# Shaping a nanobody against a Sulfurovum beta-lactamase

The target was a protein annotated as a beta-lactamase from an unclassified Sulfurovum, and the sequence used may be a single domain of it. The site was a mostly helical surface that also took in a short loop and the C-terminal tail.

Target sequence: MATLQEAIDAFNNNELELSFKLFHELKSTNDADVLFYIGLHYKEGYGTAVDMDNALYYWKKANNKGSLDAKYRLLEITQTTSQCCKN

Starting nanobody: QVQLQESGGGLVQAGGSLRLSCAASGSVSSIYIMGWYRQAPGKEREFVAAINTGGLPLYADSVKGRFTISRDNAKNTVYLQMNSLKPEDTAVYYCAVLLRRSSYEPYWGQGTQVTVSS

A model of the two together, with the target as the first chain:
Amino acid sequence: MATLQEAIDAFNNNELELSFKLFHELKSTNDADVLFYIGLHYKEGYGTAVDMDNALYYWKKANNKGSLDAKYRLLEITQTTSQCCKN
Amino acid sequence: QVQLQESGGGLVQAGGSLRLSCAASGSVSSIYIMGWYRQAPGKEREFVAAINTGGLPLYADSVKGRFTISRDNAKNTVYLQMNSLKPEDTAVYYCAVLLRRSSYEPYWGQGTQVTVSS
């Protein structure tokens, strides 16, 4: 029964395995911030192995729930494939 | 850790223009997205425009074609050029900054009032 604040605190304290566990406990809430952070953990390998398929899956869900950060992350991934080598 | 200084609000007649500025200081190296939200009396805060470090803008449908967001990375400053203002644009405008690692706790400015009279 984690709270969002507990998951964020674990993340900010670099307790990344705990952070990943706590955000996953919260995923049934469908909260845009929760979904964004799950995607971030998969993208960067925070508390889990890097998994781009899951990162995209959760960021698409977060974007559907109004996450501006997820929207930008998805757009940057798409534009990187079409505008290679931008500084 | 990040301080935001907003400026440029005021009273303007419909059809007029205003330019908002928001300068960030402090721990600015992690800034990822800078943007603007607004809140009219009795309404929820709504997205207006944002821009990332690469200069990619996003706009709410209600402001597309009228508002232009830009960013000066050297000054850590975001600008919102608001043209063809309508009474519906009346709101407190808030600068928002999202850090690359932590989007849950964005930094908010104190807000600047924009009032558009008919």

Nothing here was tested at the bench, so structures and binding effects alike are a model's predictions. Numbering runs sequentially along each chain and follows no antibody scheme. Every substitution was in the binder, made on the best design so far, which I call the template.

## The binder's CDR2 and CDR3 loops

L98I, in CDR3, left predicted binding about the same, and the starting design stayed the template. The swap only moved a branch point in a hydrophobic side chain. Neither design could be placed reliably on the target, so there were no contacts to compare.

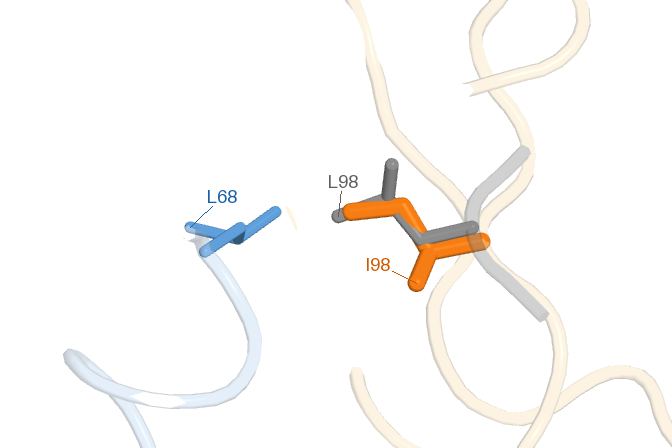
L98I near target L68, with the old binder laid onto the new pose, the old side chain gray, the new one orange and target residues blue. These views use one predicted model apiece and draw its polar contacts as dashes; some don't hold up in repeat predictions, and the text doesn't count them.

P57Y, in CDR2, underperformed in silico. It replaced a backbone-constraining proline with a large aromatic residue, but the binding mode remained uncertain and no contact explained the decline.

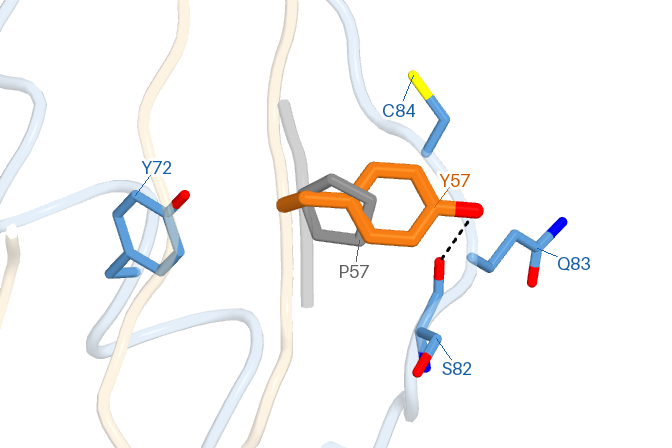
P57Y with target Y72, S82, Q83 and C84.

N52R+L56N+L99K+S102L was predicted to bind worse. It added positive charge to both loops and traded leucines at 56 and 99 for one at 102. With no dependable pose, I could not single out a cause.

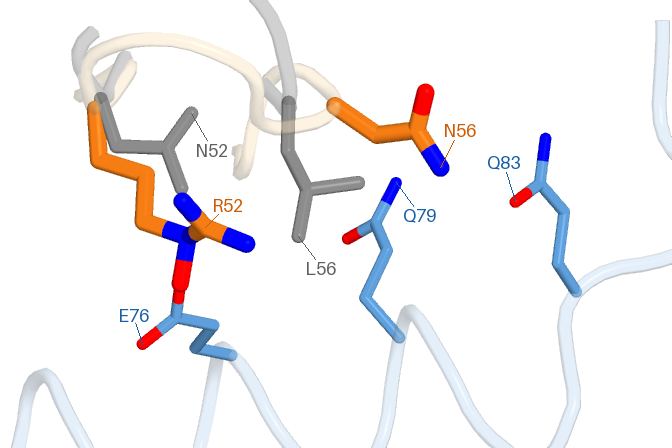
L56N and N52R near target E76, Q79 and Q83, with the old binder overlaid on the new pose.

N52D alone was computed to be unfavorable. Aspartate kept roughly the shape of asparagine while adding a negative charge to CDR2, though what that charge faced was unresolved.

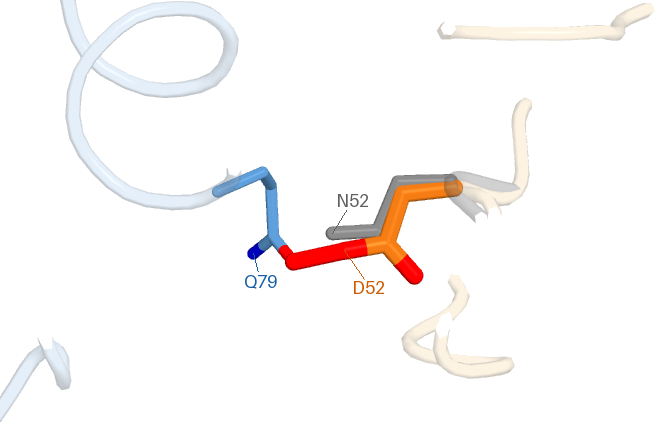
N52D near target Q79, with the old binder overlaid on the new pose.

I51R+N52G+R101Y+Y104F was less likely to bind, by the model. CDR2 gained charge and flexibility, while CDR3 became more aromatic and less polar. Again, no trustworthy interface emerged to interpret.

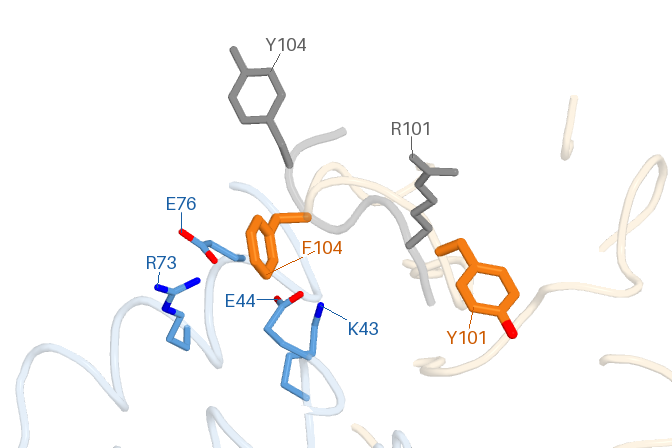
Y104F and R101Y near target K43, E44, R73 and E76, with the old binder overlaid on the new pose.

P57Y+L58I also underperformed the starting design in silico. Putting a beta-branched residue beside the tyrosine left the docking unsettled, and neither substitution was kept.

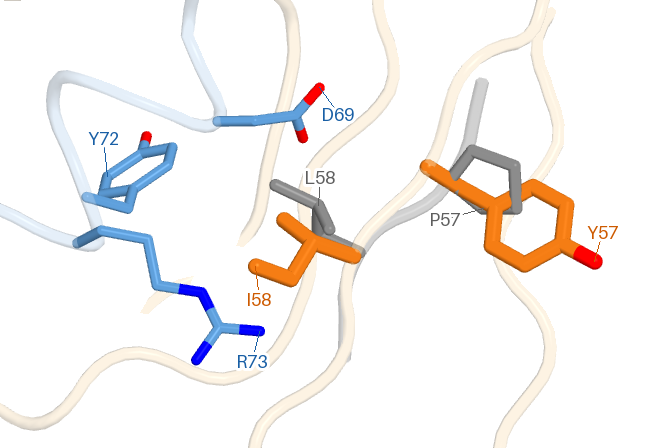
L58I and P57Y near target D69, Y72 and R73, with the old binder overlaid on the new pose.

## Around target L68 and Y72

L56W+L58I+L98V+P106Q was predicted to bind better and became the template. The nanobody now had a well-defined position. In CDR2, W56 lay against target Y72 and made a backbone hydrogen bond to it, while I58 nestled among target K71, Y72 and L75. In CDR3, V98 met target L68, and Q106 rested on target S67 and L68 while hydrogen bonding to the backbone of G66 and L68.

The chemistry looked complementary, with hydrophobic side chains covering exposed leucines and a tyrosine ring, and an amide pairing with backbone groups in a way proline's side chain cannot. Since the four substitutions arrived together, none could take the credit alone.

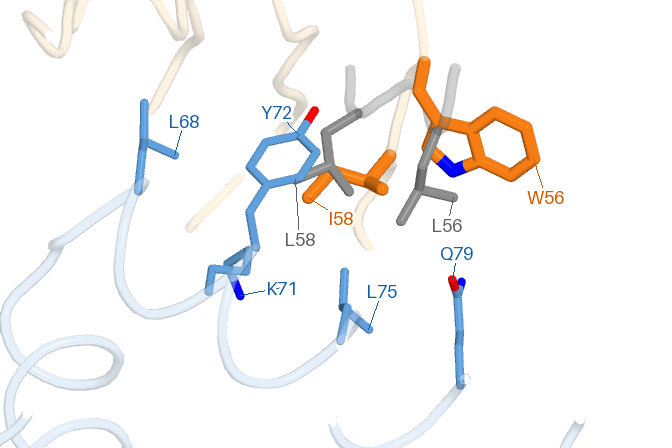
L58I and L56W with target L68, K71, Y72, L75 and Q79.

## The target's N-terminal helices and the neighboring patch

N52D+E105R outperformed that template in silico, and both substitutions were carried forward. Binder E105 had only grazed target I8 and D33, whereas R105 lay along I8 and formed a salt bridge with D33. Binder D52 kept the packing and backbone hydrogen bond that asparagine had made with target Y72. Elsewhere, binder I33, A50 and V98 lost their packing against target D69, Y72 and L68, respectively.

Reversing the charge beside an aspartate seemed the likelier source of the gain, although E105R was never tried alone.

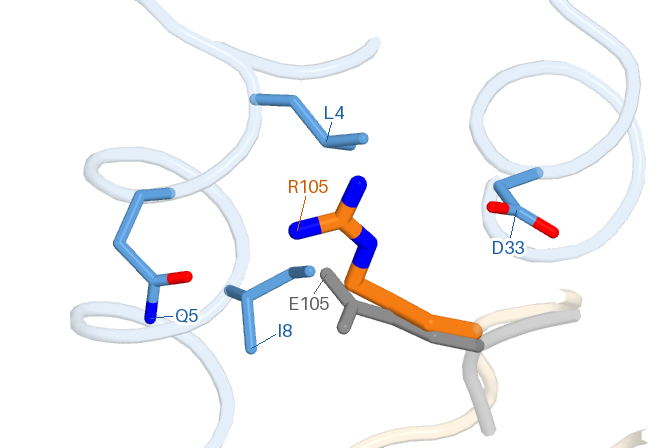
E105R with target L4, Q5, I8 and D33.

I33D+D52F+Y104M+Q106N was expected to be a far weaker binder, and the model could no longer place it reliably. In the template, binder I33 had covered target L68 and Y72, and Y104 had sat among target F11, F36, Y37 and L40, with a backbone hydrogen bond to Y37. A charge on the first patch and loss of the ring from the second were both plausible penalties. The shorter N106 may also have failed to reach the backbone of target G66 and L68, and F52 may have crowded target Y72.

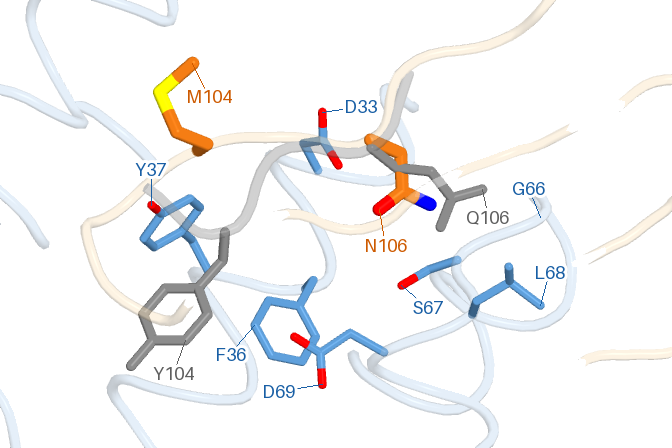
Y104M and Q106N laid onto the earlier design's pose, with target D33, F36, Y37, G66 and L68.

R100Y+R105Q was computed to be unfavorable. Q105 lay against target L4, I8 and D33, but a neutral amide could not preserve the salt bridge. Binder R100 had lacked a consistent partner, and Y100 merely brushed target D69. Binder Y104 also lost its packing with target F11, F36 and Y37.

Binder R101 gained a salt bridge to target E76, but came up against the like-charged target R73. My reading is that these new contacts did not repay the losses at 104 and 105.

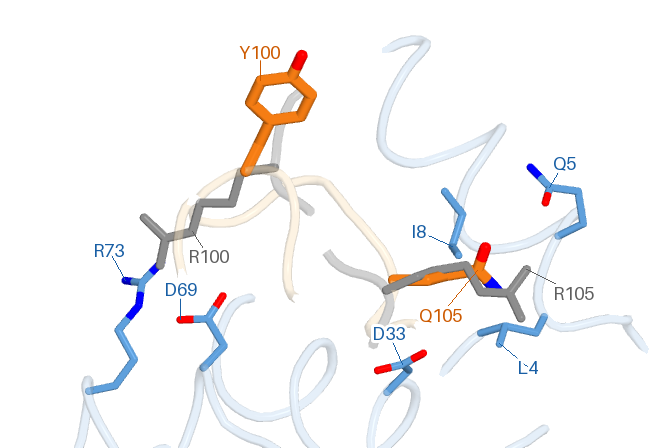
R105Q and R100Y with target L4, I8, D33, D69 and R73.

G35L+I58L+A96F+S102D was predicted to bind far worse and had no settled pose. Binder G35 and A96 had been just within reach of target L68, so much larger side chains there may have left it no room. I58L reshaped the contact with target K71, Y72 and L75, and S102D added charge where the binder had made a backbone hydrogen bond to target N12. Any of these could have contributed.

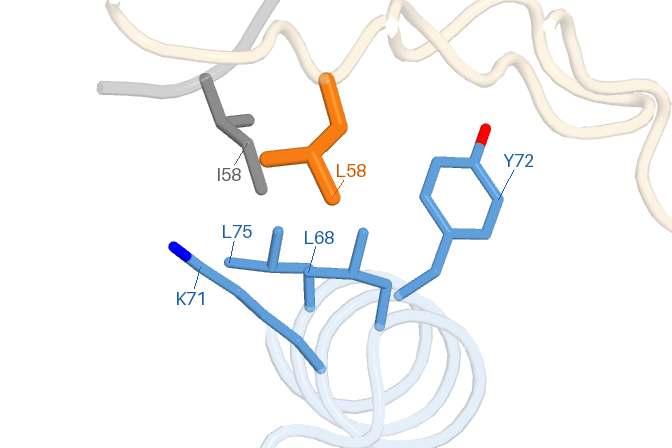
I58L with target L68, K71, Y72 and L75.

I33G+I51V+A96G+Y104L underperformed badly in silico, leaving the binding mode undefined. Every substitution removed bulk. G33 had no side chain to cover target L68 and Y72, and L104 had no ring for the aromatic cluster around target F36. Binder I51 had contributed a backbone hydrogen bond to target Y72, and A96 only a glancing contact with L68. Cumulative loss of packing was a reasonable explanation.

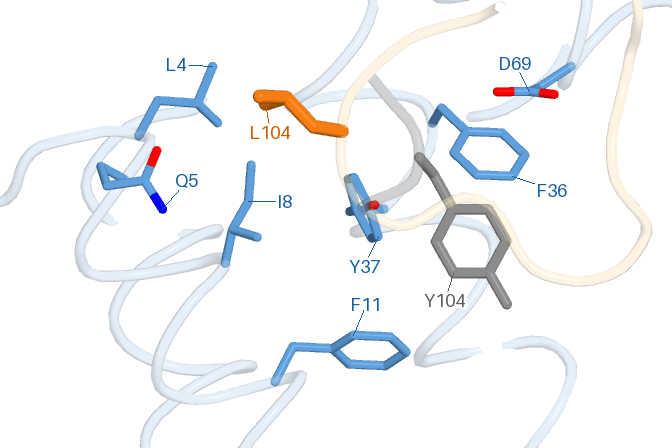
Y104L with target I8, F11, F36 and Y37 among the surrounding residues.

By the model, A50M+R105Y was much less likely to bind, and no reliable complex emerged. Binder A50 had been close enough to target Y72 for a backbone hydrogen bond, so methionine may not have fitted. Tyrosine at 105 could not replace the salt bridge to target D33. An earlier template had docked without that bridge, which suggested that its loss was not the whole story.

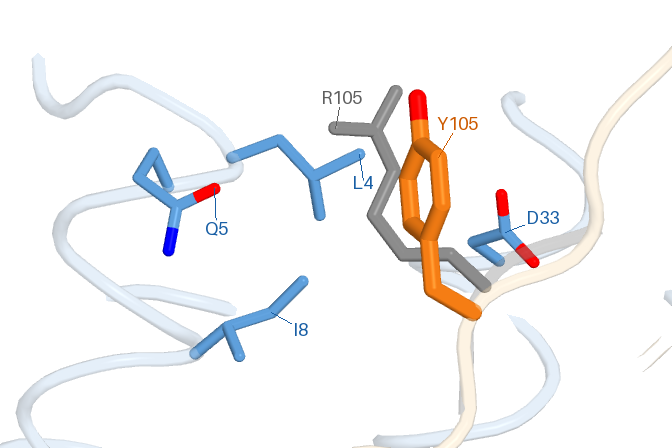
R105Y with target L4, Q5, I8 and D33.

## CDR2 and the target's C-terminal tail

P57Y, now made on the template carrying N52D+E105R, was expected to be a stronger binder and was kept. Proline had made no lasting contact. Y57 lay against target C85 and K86 and formed a backbone-to-backbone hydrogen bond with C85. Binder W56 also gained packing on target C85, while A50 and V98 recovered theirs on target Y72 and L68.

Replacing proline frees a backbone NH and loosens the local geometry, which may have let CDR2 pair with the tail. The same substitution had been computed as unfavorable in the starting design, so its value apparently depended on the rest of the interface being in place.

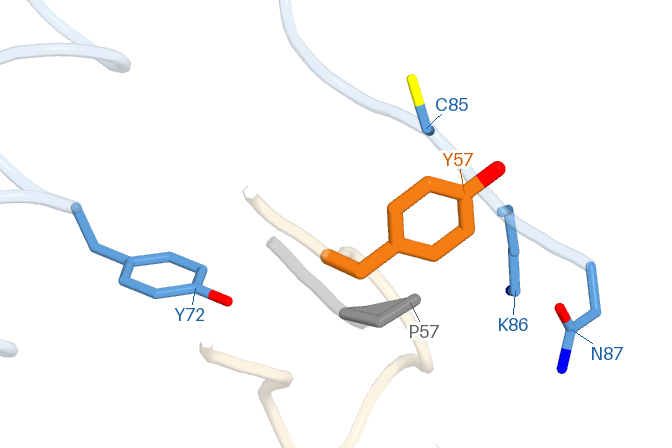
P57Y with target Y72, C85, K86 and N87.

## The target's aromatic cluster and the Y72 helix

D52G+Y104L was predicted to bind worse than the new template, and the pose shifted. G52 lost both the packing and the backbone hydrogen bond with target Y72. L104 touched target I8 and Y37, giving up tyrosine's contacts with F11, F36 and L40 and its backbone hydrogen bond.

Binder Y32 and W56 moved onto target Y72, but I33 came off it, and A50 lost its hydrogen bond there along with its packing on target L68. Binder R101 also drew near the like-charged target R73. The smaller side chains seemed to loosen both patches, though their effects could not be separated.

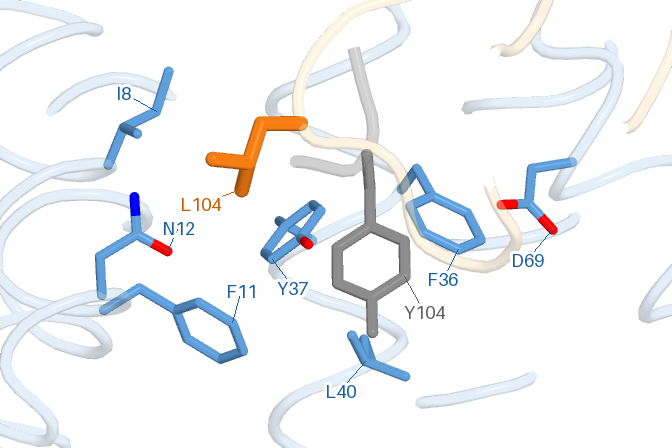
Y104L with target I8, F11, F36, Y37 and L40.

I33F+A50L+V98N+R100D was computed to be strongly unfavorable, with no dependable docking. In the template, binder I33, A50 and V98 together enclosed target L68, D69 and Y72. Larger residues at 33 and 50 probably overfilled that space, and N98 put a polar amide where valine had met a leucine. Binder R100 by now formed a salt bridge with target D69, despite sitting near R73. Aspartate would have removed the repulsion from R73 but opposed D69.

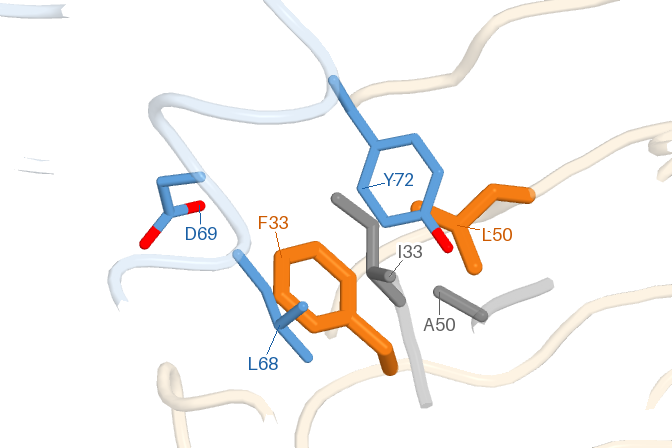
I33F and A50L with target L68, D69 and Y72.

## The whole interface

The best design overall was L56W+L58I+L98V+P106Q+N52D+E105R+P57Y. It was predicted to bind far better than the start, with a confidently modelled interface.

Final sequence: QVQLQESGGGLVQAGGSLRLSCAASGSVSSIYIMGWYRQAPGKEREFVAAIDTGGWYIYADSVKGRFTISRDNAKNTVYLQMNSLKPEDTAVYYCAVVLRRSSYRQYWGQGTQVTVSS

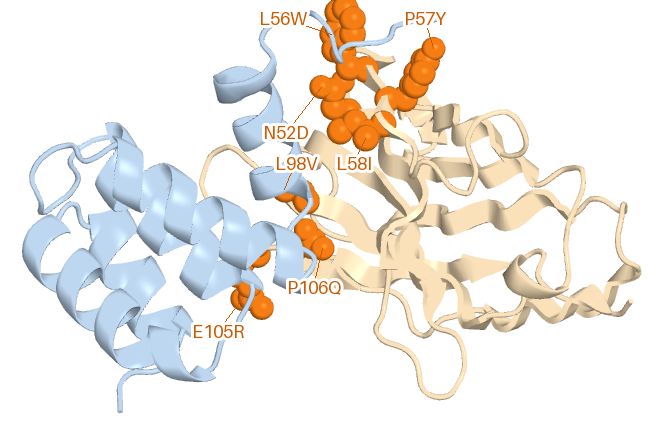
The final complex, with the target pale blue, the binder pale orange and side chains that differ from the start as orange spheres.

The predictions favored a close hydrophobic fit around target L68 and Y72, with medium aliphatic side chains at binder 33, 58 and 98 and small residues at 35, 50 and 96. Binder residues 50 to 52 supplied backbone hydrogen bonds to target Y72, and the binder's framework residues Y37, R45, F47 and W108 supported the stretch from target K65 to K71.

Around that core, the model preferred an aromatic ring at binder 104 for target F11, F36, Y37 and L40, a long positive side chain at 105 for target I8 and D33, and glutamine at 106 for the backbone of target G66 and L68. Once the pose was established, it also favored W56 and Y57 against the target's tail.

The changes to avoid, by these predictions, were bulk at the small positions, charged or polar residues at binder 33 and 98, and loss of the ring at 104 or the positive charge at 105. Most of those warnings came from combined substitutions, so they are less certain for any one position.